Interviewer: One residue stands out at this site: a lysine, positively charged and sitting on a helix, while the rest of the contact surface is strands and loops. It belongs to an ASCH domain-containing protein from Clostridium, and the binder is a minibinder of 74 residues.
Target sequence: MVHTMRLQEKYFDLIRLNRKIIEVRLNDTKRKSLSINDIIIFFKMSNHSESIKVSVDKITKFSSFKCLLSQIDIKDLGISKKDKNVFLQELSSIYSSADEKQLGVLGIKFHILD
Starting design: DRLERAVKRFRYLLQRADDADLTEEEVEEYPDLFRDAIVALRAAGYSIAEIKEKLGIPDVTDDTIERVIRAARQ

Predicted structure:
Amino acid sequence: MVHTMRLQEKYFDLIRLNRKIIEVRLNDTKRKSLSINDIIIFFKMSNHSESIKVSVDKITKFSSFKCLLSQIDIKDLGISKKDKNVFLQELSSIYSSADEKQLGVLGIKFHILD
Amino acid sequence: DRLERAVKRFRYLLQRADDADLTEEEVEEYPDLFRDAIVALRAAGYSIAEIKEKLGIPDVTDDTIERVIRAARQ
Repeated sequence: MVHTMRLQEKYFDLIRLNRKIIEVRLNDTKRKSLSINDIIIFFKMSNHSESIKVSVDKITKFSSFKCLLSQIDIKDLGISKKDKNVFLQELSSIYSSADEKQLGVLGIKFHILD
Repeated sequence: DRLERAVKRFRYLLQRADDADLTEEEVEEYPDLFRDAIVALRAAGYSIAEIKEKLGIPDVTDDTIERVIRAARQ
């Protein structure tokens, strides 16, 4: 199955460089349809003509973004250890804590298709 | 009308990309539709700000829109 997602330029570029191999999302209705070996097309938010095609290797559910960050190698998210709190603040500006608690969150591991 | 249909087609695919998933054919169409809609709106006299509003693409940079327009002239 093919899924489409948009990414901020910095994370898009890190995937293209093979430095980011895990994406983080709420386990919302759209994400509940993800399966291993599915294809994701990422579009760059700053330029919709740029995309990256990846294949899903692993999907892991966590109770919170904080829980996810304690168990996943933060380098696989494309961020440094010193930026962990900034990253959590960024997620809290995107996702409500009520949704996070109700739905849970996903770590989606993938690899680039060429 | 052709312009309005192109804008509606682009907005339709944009919304589906956010709320659902595009088909493989739609994924292939989308980059061309993005560029073509920008060029058509510019040719119709719309400013960059108006293009962003009509297409619902506030996250696309002005530089990207300028580059798309410039590339179409070559």
What does the binder offer that lysine, K30?

Designer: Mainly D21, a loop residue whose negative charge forms a salt bridge with K30. D21 also hydrogen-bonds to the target's H3 and to the backbone of T4. Around it, the binder's A17 and A20 make backbone hydrogen bonds to K30, and D18 pairs with the target's R6. Further along, Y30 and F34 on helix 2 meet the target's F43, H48 and S49. None of this has been measured: the structures and every effect on binding are computational predictions, and whether any of these designs really binds is unknown.

Interviewer: Take F10 on helix 1 of the binder. What would you expect F10L to do to the strength of binding, if anything?

Designer: Probably weaken it, and by a lot, so the best design so far is still the starting one. F10 only grazes the target's H48, and with L10 the model no longer places the complex confidently. So slight a contact doesn't explain so large a predicted loss. F10 may matter more inside the binder than at the interface, but that is an inference.

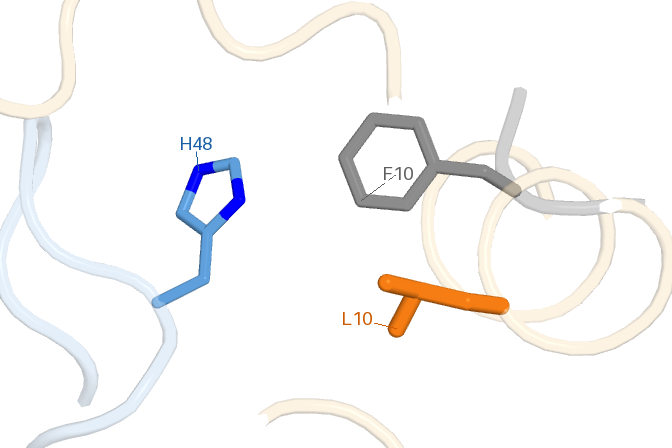
Close-up of F10L, with the old side chain in gray, the new one in orange and the target's H48 in blue. In every panel, a dashed line is a polar contact in that particular model; the discussion ignores those that don't recur across predictions.

Interviewer: The next candidate pairs A20R, in the loop after helix 1, with Y30A on helix 2. Compared with the best design so far, has binding improved?

Designer: No, predicted binding declines sharply, and neither mutation is kept. A20 gives K30 a backbone hydrogen bond, while Y30 lies against F43 and H48 and hydrogen-bonds to H48. The new pose is too uncertain to read. Arginine brings positive charge near a lysine, and alanine removes a ring and its hydroxyl, so either could plausibly hurt. The pair can't tell us which did.

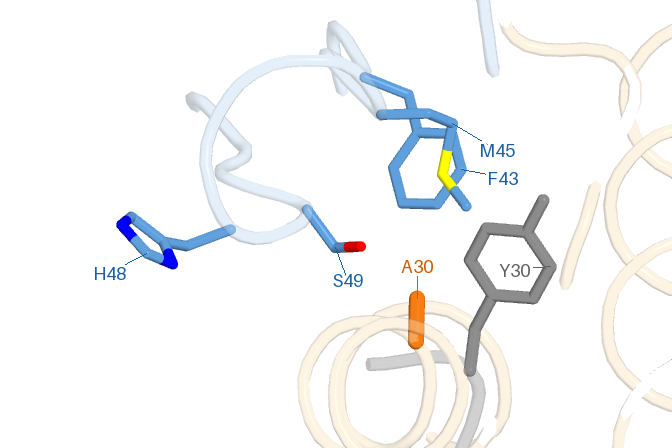
Close-up of Y30A, with the target's F43, M45, H48 and S49.

Interviewer: Further along helix 2 is F34. Does F34V improve binding to the target?

Designer: No, it is predicted to make binding much worse, so F34 stays. The phenylalanine rests on H48 and S49 of the target. Valine is smaller and has no ring, so it probably covers that surface less well, though the model gives no confident placement in which to check.

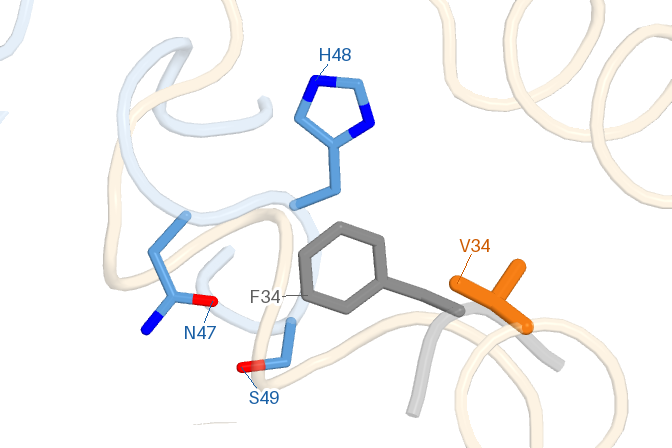
Close-up of F34V laid onto the earlier design's pose, with the target's N47, H48 and S49.

Interviewer: Now Y30F, which keeps the ring and drops only the hydroxyl. Rank it against the best design so far: which binds more strongly?

Designer: The reference, by a wide margin in the predictions, and it remains the design to build on. Y30 both lies against F43 and H48 and hydrogen-bonds to H48. Phenylalanine could still offer the ring but not that hydrogen bond. Since this mutation comes alone, the likely inference is that the hydroxyl matters here, even though the variant's own pose is unclear.

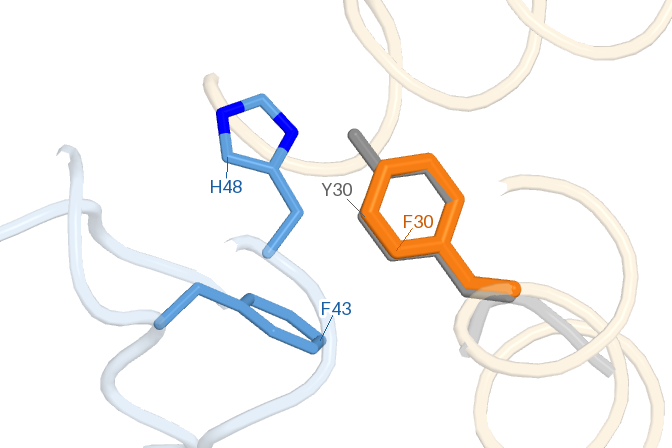
Close-up of Y30F laid onto the earlier design's pose, with the target's F43 and H48.

Interviewer: R16 is on helix 1 with no steady contact to the target. How's binding affected by R16K?

Designer: Positively, according to the prediction, and K16 is carried forward. Lysine keeps the positive charge and, like arginine, has no lasting contact with the target. The differences are elsewhere: L14 now rests on the target's R6, and the backbone of L22 hydrogen-bonds to T4, while E24 loses its contact with V2. Those gains fit a better result, but the contacts don't show how residue 16 would cause them.

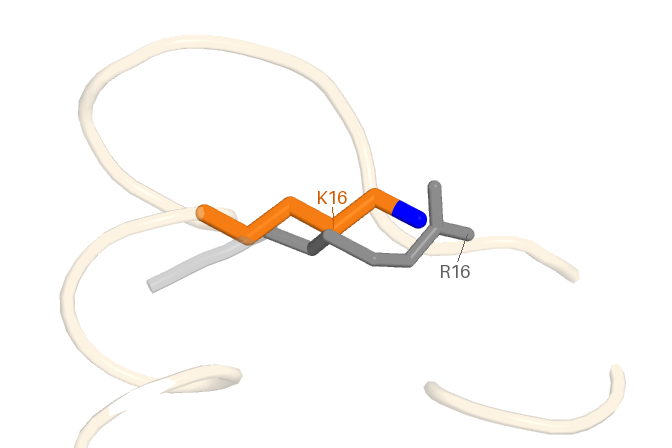
Close-up of R16K, with no target residue near enough to be drawn.

Interviewer: With K16 in place, consider V27I on helix 2 together with I57V in a loop. What would you expect them to do to binding strength?

Designer: Probably strengthen it, so both mutations join the best design so far. V27 sits against the target's I41; I27 covers I41 and reaches T4 as well. Position 57 just brushes H48 before and after. The larger greasy side chain at 27 is a plausible source of the predicted gain, but the two changes arrive together, so the credit stays unassigned.

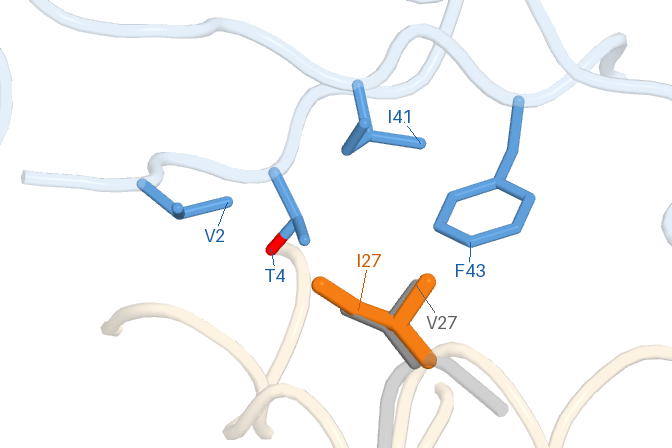
Close-up of V27I, with the target's V2, T4, I41 and F43.

Interviewer: E24D, also on helix 2, keeps the negative charge and shortens the side chain. Has binding improved over the best design so far?

Designer: No, the prediction is a large decline, and E24 is retained. Both the glutamate and the aspartate make only a marginal contact with the target's V2. The contacts therefore don't explain the size of the drop. All I can say is that keeping the charge is not enough here.

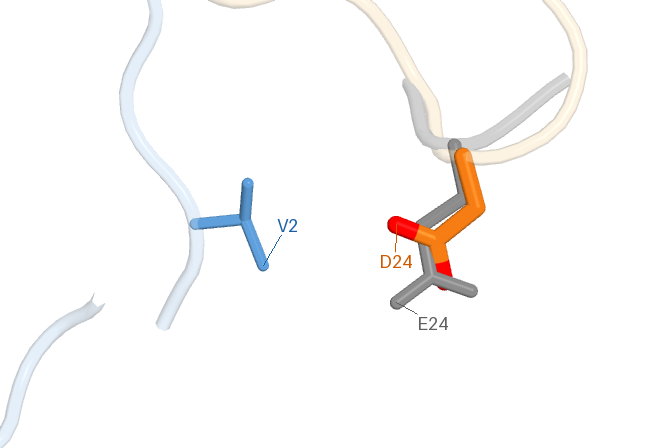
Close-up of E24D, with the target's V2.

Interviewer: Back to the partner of K30. Does D21T, combined with V60A in a later loop, improve binding?

Designer: No, the model expects much weaker binding, and both changes are dropped. D21 holds the salt bridge to K30 and the hydrogen bonds to H3 and the T4 backbone. Threonine is polar but uncharged, so it cannot form that salt bridge, which probably counts against it. V60 touches S46, and alanine offers less to touch with. The mutations weren't separated, and the new pose is not reliable.

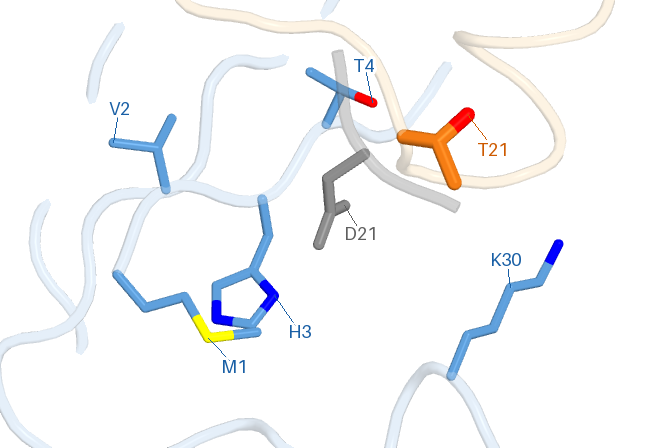
Close-up of D21T, with the target's M1, V2, H3, T4 and K30.

Interviewer: Then D21N, which is close to aspartate in size, alongside F10A on helix 1. Which ranks higher, this candidate or the best design so far?

Designer: The best design so far binds far more strongly in the predictions, so it stands. Asparagine can hydrogen-bond but lacks the charge that pairs with K30. F10A, meanwhile, strips away a whole ring that only skims H48. Losing the charge is a reasonable suspect, but F10A could equally be responsible, and no trustworthy pose settles it.

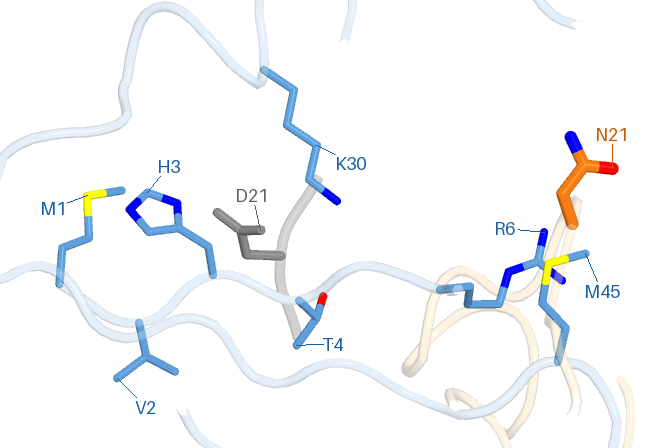
Close-up of D21N laid onto the earlier design's pose, with the target's M1, V2, H3, T4, R6, K30 and M45.

Interviewer: F10Y, by itself, keeps the ring and adds a hydroxyl. How's binding affected?

Designer: Negatively, and strongly so in the prediction; F10 is kept. The original ring has just a glancing contact with the target's H48, and the tyrosine version has no dependable pose. Leucine, oily but not aromatic, also does badly alone. So neither an oily side chain nor an aromatic ring is sufficient in itself, and the target contacts don't say why.

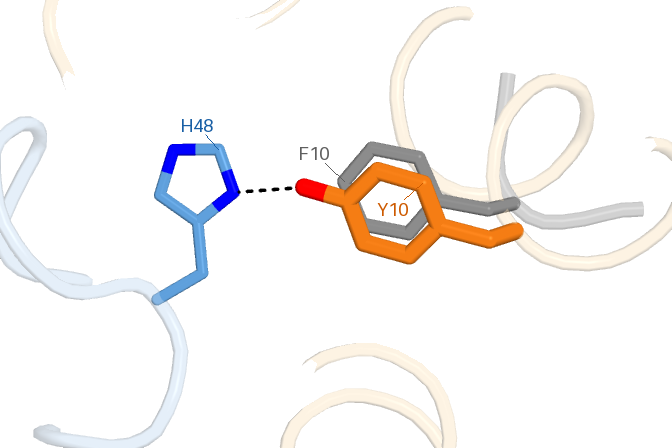
Close-up of F10Y, with the target's H48.

Interviewer: A17, near the end of helix 1, touches K30 only through its backbone. What would you expect A17L to do to the strength of binding?

Designer: Probably strengthen it a great deal, and L17 becomes part of the best design so far. The backbone hydrogen bond to K30 remains, and one to T4 joins it. The new side chain also lies across T4, M5, R6 and F43. E24 regains V2, while L22 loses F43. The likely reason is simple: leucine gives a large nonpolar surface where alanine had almost none.

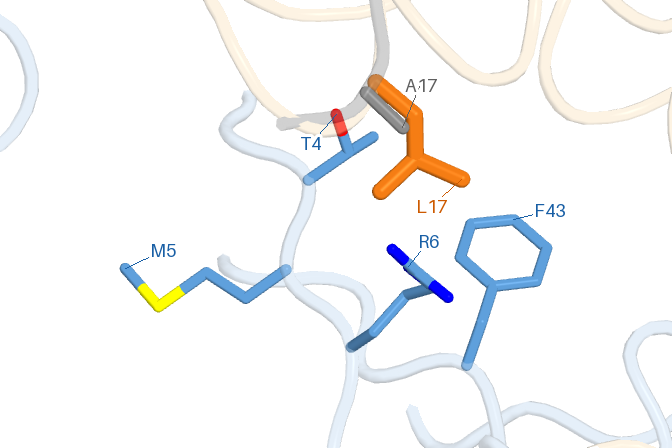
Close-up of A17L, with the target's T4, M5, R6 and F43.

Interviewer: On that background, F10M and F34M are made together. Is binding improved over the best design so far?

Designer: No, it is predicted to fall heavily, and both phenylalanines stay. M10 has no steady contact with the target. M34 still meets H48 but loses S49, and the contacts of P31 with S49 and E24 with V2 disappear too. Methionine is flexible and has no ring, which may suit this surface less well, but the two positions can't be judged separately here.

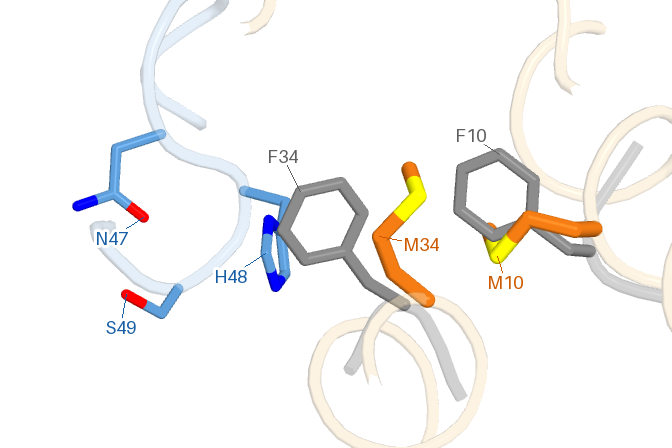
Close-up of F34M and F10M, with the target's N47, H48 and S49.

Interviewer: Does the pair D19E, on helix 1, and D59L, in a loop, improve binding?

Designer: No, it's roughly neutral in the predictions, so the design is left unchanged. E19 keeps the negative charge and, like D19, only skirts K30. L59 still rests on M45, as D59 does, though E24 loses V2. The preserved main contacts fit a flat result, but two small opposing effects could also cancel.

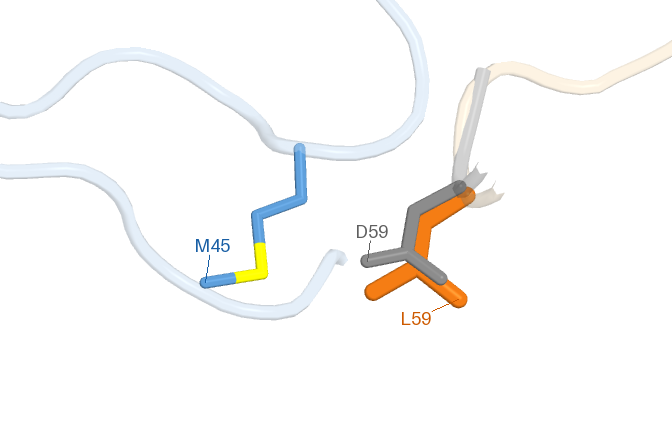
Close-up of D59L, with the target's M45.

Interviewer: Rank D21A with E29R against the best design so far: which binds more strongly?

Designer: The reference, by a large predicted margin, and it is kept. Alanine can supply neither the salt bridge to K30 nor the side-chain hydrogen bonds to H3 and the T4 backbone, so a loss is unsurprising. Yet E29R reverses a charge on helix 2. E29 has no steady target contact, but that doesn't clear it of blame, and the pose is not dependable.

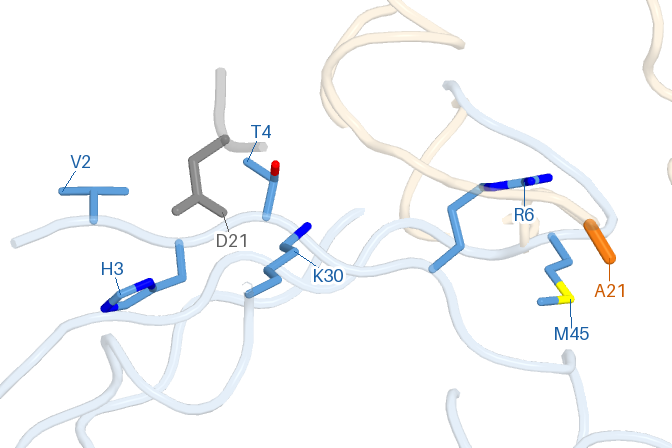
Close-up of D21A laid onto the earlier design's pose, with the target's V2, H3, T4, R6, K30 and M45.

Interviewer: How's binding affected by R35Y, on helix 2, together with D59S?

Designer: Negatively, with a steep predicted loss, and neither is adopted. R35 lies against the target's S49 and D59 against M45. Tyrosine removes a positive charge and serine a negative one, either of which might matter. Without a confident pose or the single mutations, the cause stays open.

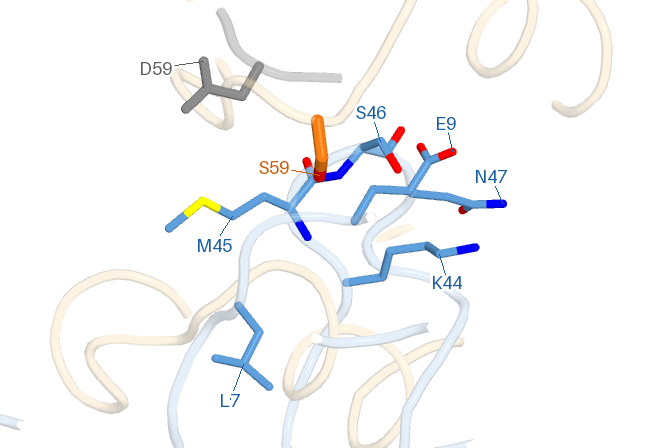
Close-up of D59S laid onto the earlier design's pose, with the target's L7, E9, K44, M45, S46 and N47.

Interviewer: R35L changes that arginine alone. What would you expect it to do to binding?

Designer: Probably weaken it severely, so R35 remains. This time the loss belongs to position 35. Leucine has neither the charge nor the polarity of arginine, and polar S49 is the neighbor. That is a plausible reason, though the variant's contacts can't be read with confidence.

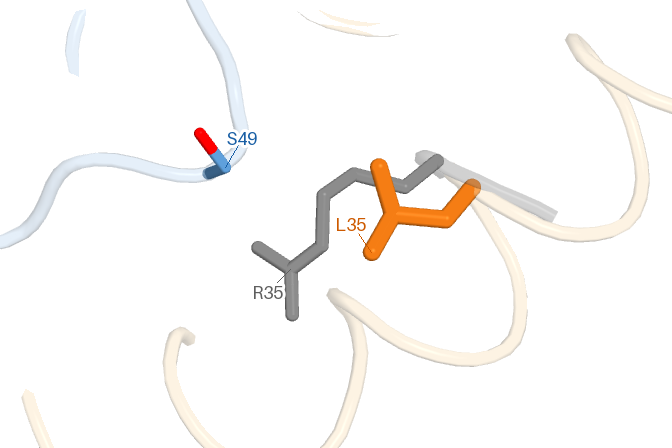
Close-up of R35L laid onto the earlier design's pose, with the target's S49.

Interviewer: I27V puts valine back at position 27, this time with L17 present. Has binding improved over the best design so far?

Designer: No, predicted binding is on a par, and I27 stays in the design. Valine gives up the contact with T4 but keeps I41. Both side chains are nonpolar, so the smaller one probably still does the essential job. It also suggests that the extra reach of isoleucine adds little in this background.

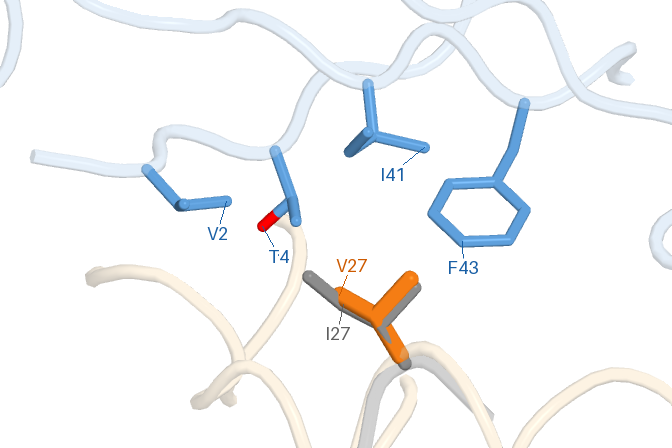
Close-up of I27V, with the target's V2, T4, I41 and F43.

Interviewer: Does L17F improve binding?

Designer: No, it is predicted to make binding worse, so L17 is kept. F17 still covers T4, M5, R6 and F43, but its backbone hydrogen bond to T4 is gone, leaving the one to K30. D18 loses its own backbone hydrogen bond to K30, and E24 loses V2. The bulkier ring perhaps disturbs the neighboring backbone contacts.

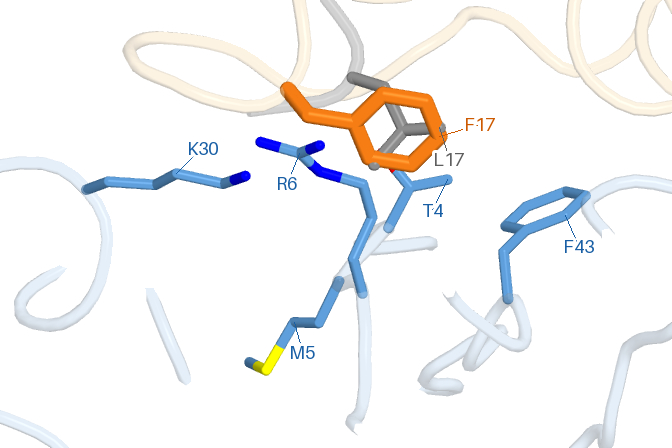
Close-up of L17F, with the target's T4, M5, R6, K30 and F43.

Interviewer: L22F, in the loop after helix 1, comes with E29R. Which ranks higher, this candidate or the best design so far?

Designer: The best design so far, by a wide predicted margin; it is unchanged. L22 rests on T4 and hydrogen-bonds to it through its backbone. Phenylalanine is larger and may fit poorly there, but E29R accompanies it, so the fault can't be placed. The modelled pose is again uncertain.

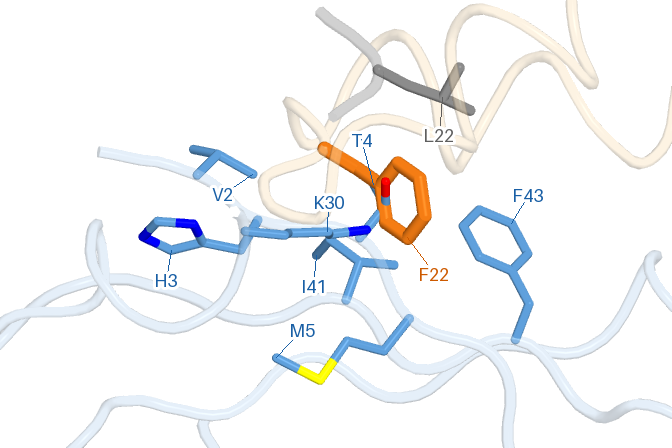
Close-up of L22F laid onto the earlier design's pose, with the target's V2, H3, T4, M5, K30, I41 and F43.

Interviewer: So which design comes out on top overall?

Designer: The one carrying R16K, V27I, I57V and A17L. It is predicted to bind far more strongly than the starting design, with a confidently modelled interface.
Final design: DRLERAVKRFRYLLQKLDDADLTEEEIEEYPDLFRDAIVALRAAGYSIAEIKEKLGVPDVTDDTIERVIRAARQ

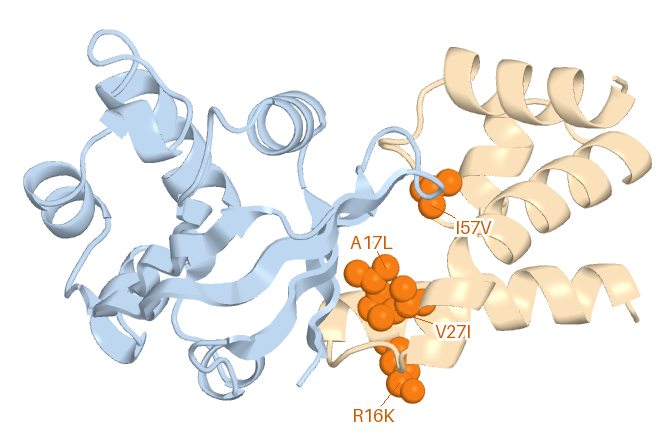
The whole final complex, with the target in pale blue, the binder in pale orange and the side chains that differ from the start as orange spheres.

Interviewer: What does this target want from a binder?

Designer: The predictions favor a medium-sized nonpolar side chain at 17, over T4, M5, R6 and F43: leucine outranks both alanine and phenylalanine. At 27, facing I41, valine and isoleucine serve about equally well. At 30, keep tyrosine, since its hydroxyl appears to matter beside H48. At 34, phenylalanine is favored over valine; methionine also looks poor, but was only tried with F10M.

For K30, keep a negative charge at 21. Threonine, asparagine and alanine all accompany large predicted losses, though each came with another mutation. Keep arginine at 35, near S49, because leucine alone is costly. Preserve F10 and E24 too, even though their target contacts are too slight to explain why. D59 is less clear: leucine was tolerated alongside D19E, while serine appeared only in a failing pair with R35Y.

What to avoid, then, is trimming the aromatic residues that face H48, removing charge opposite K30, or assuming that a residue with little target contact is free to change.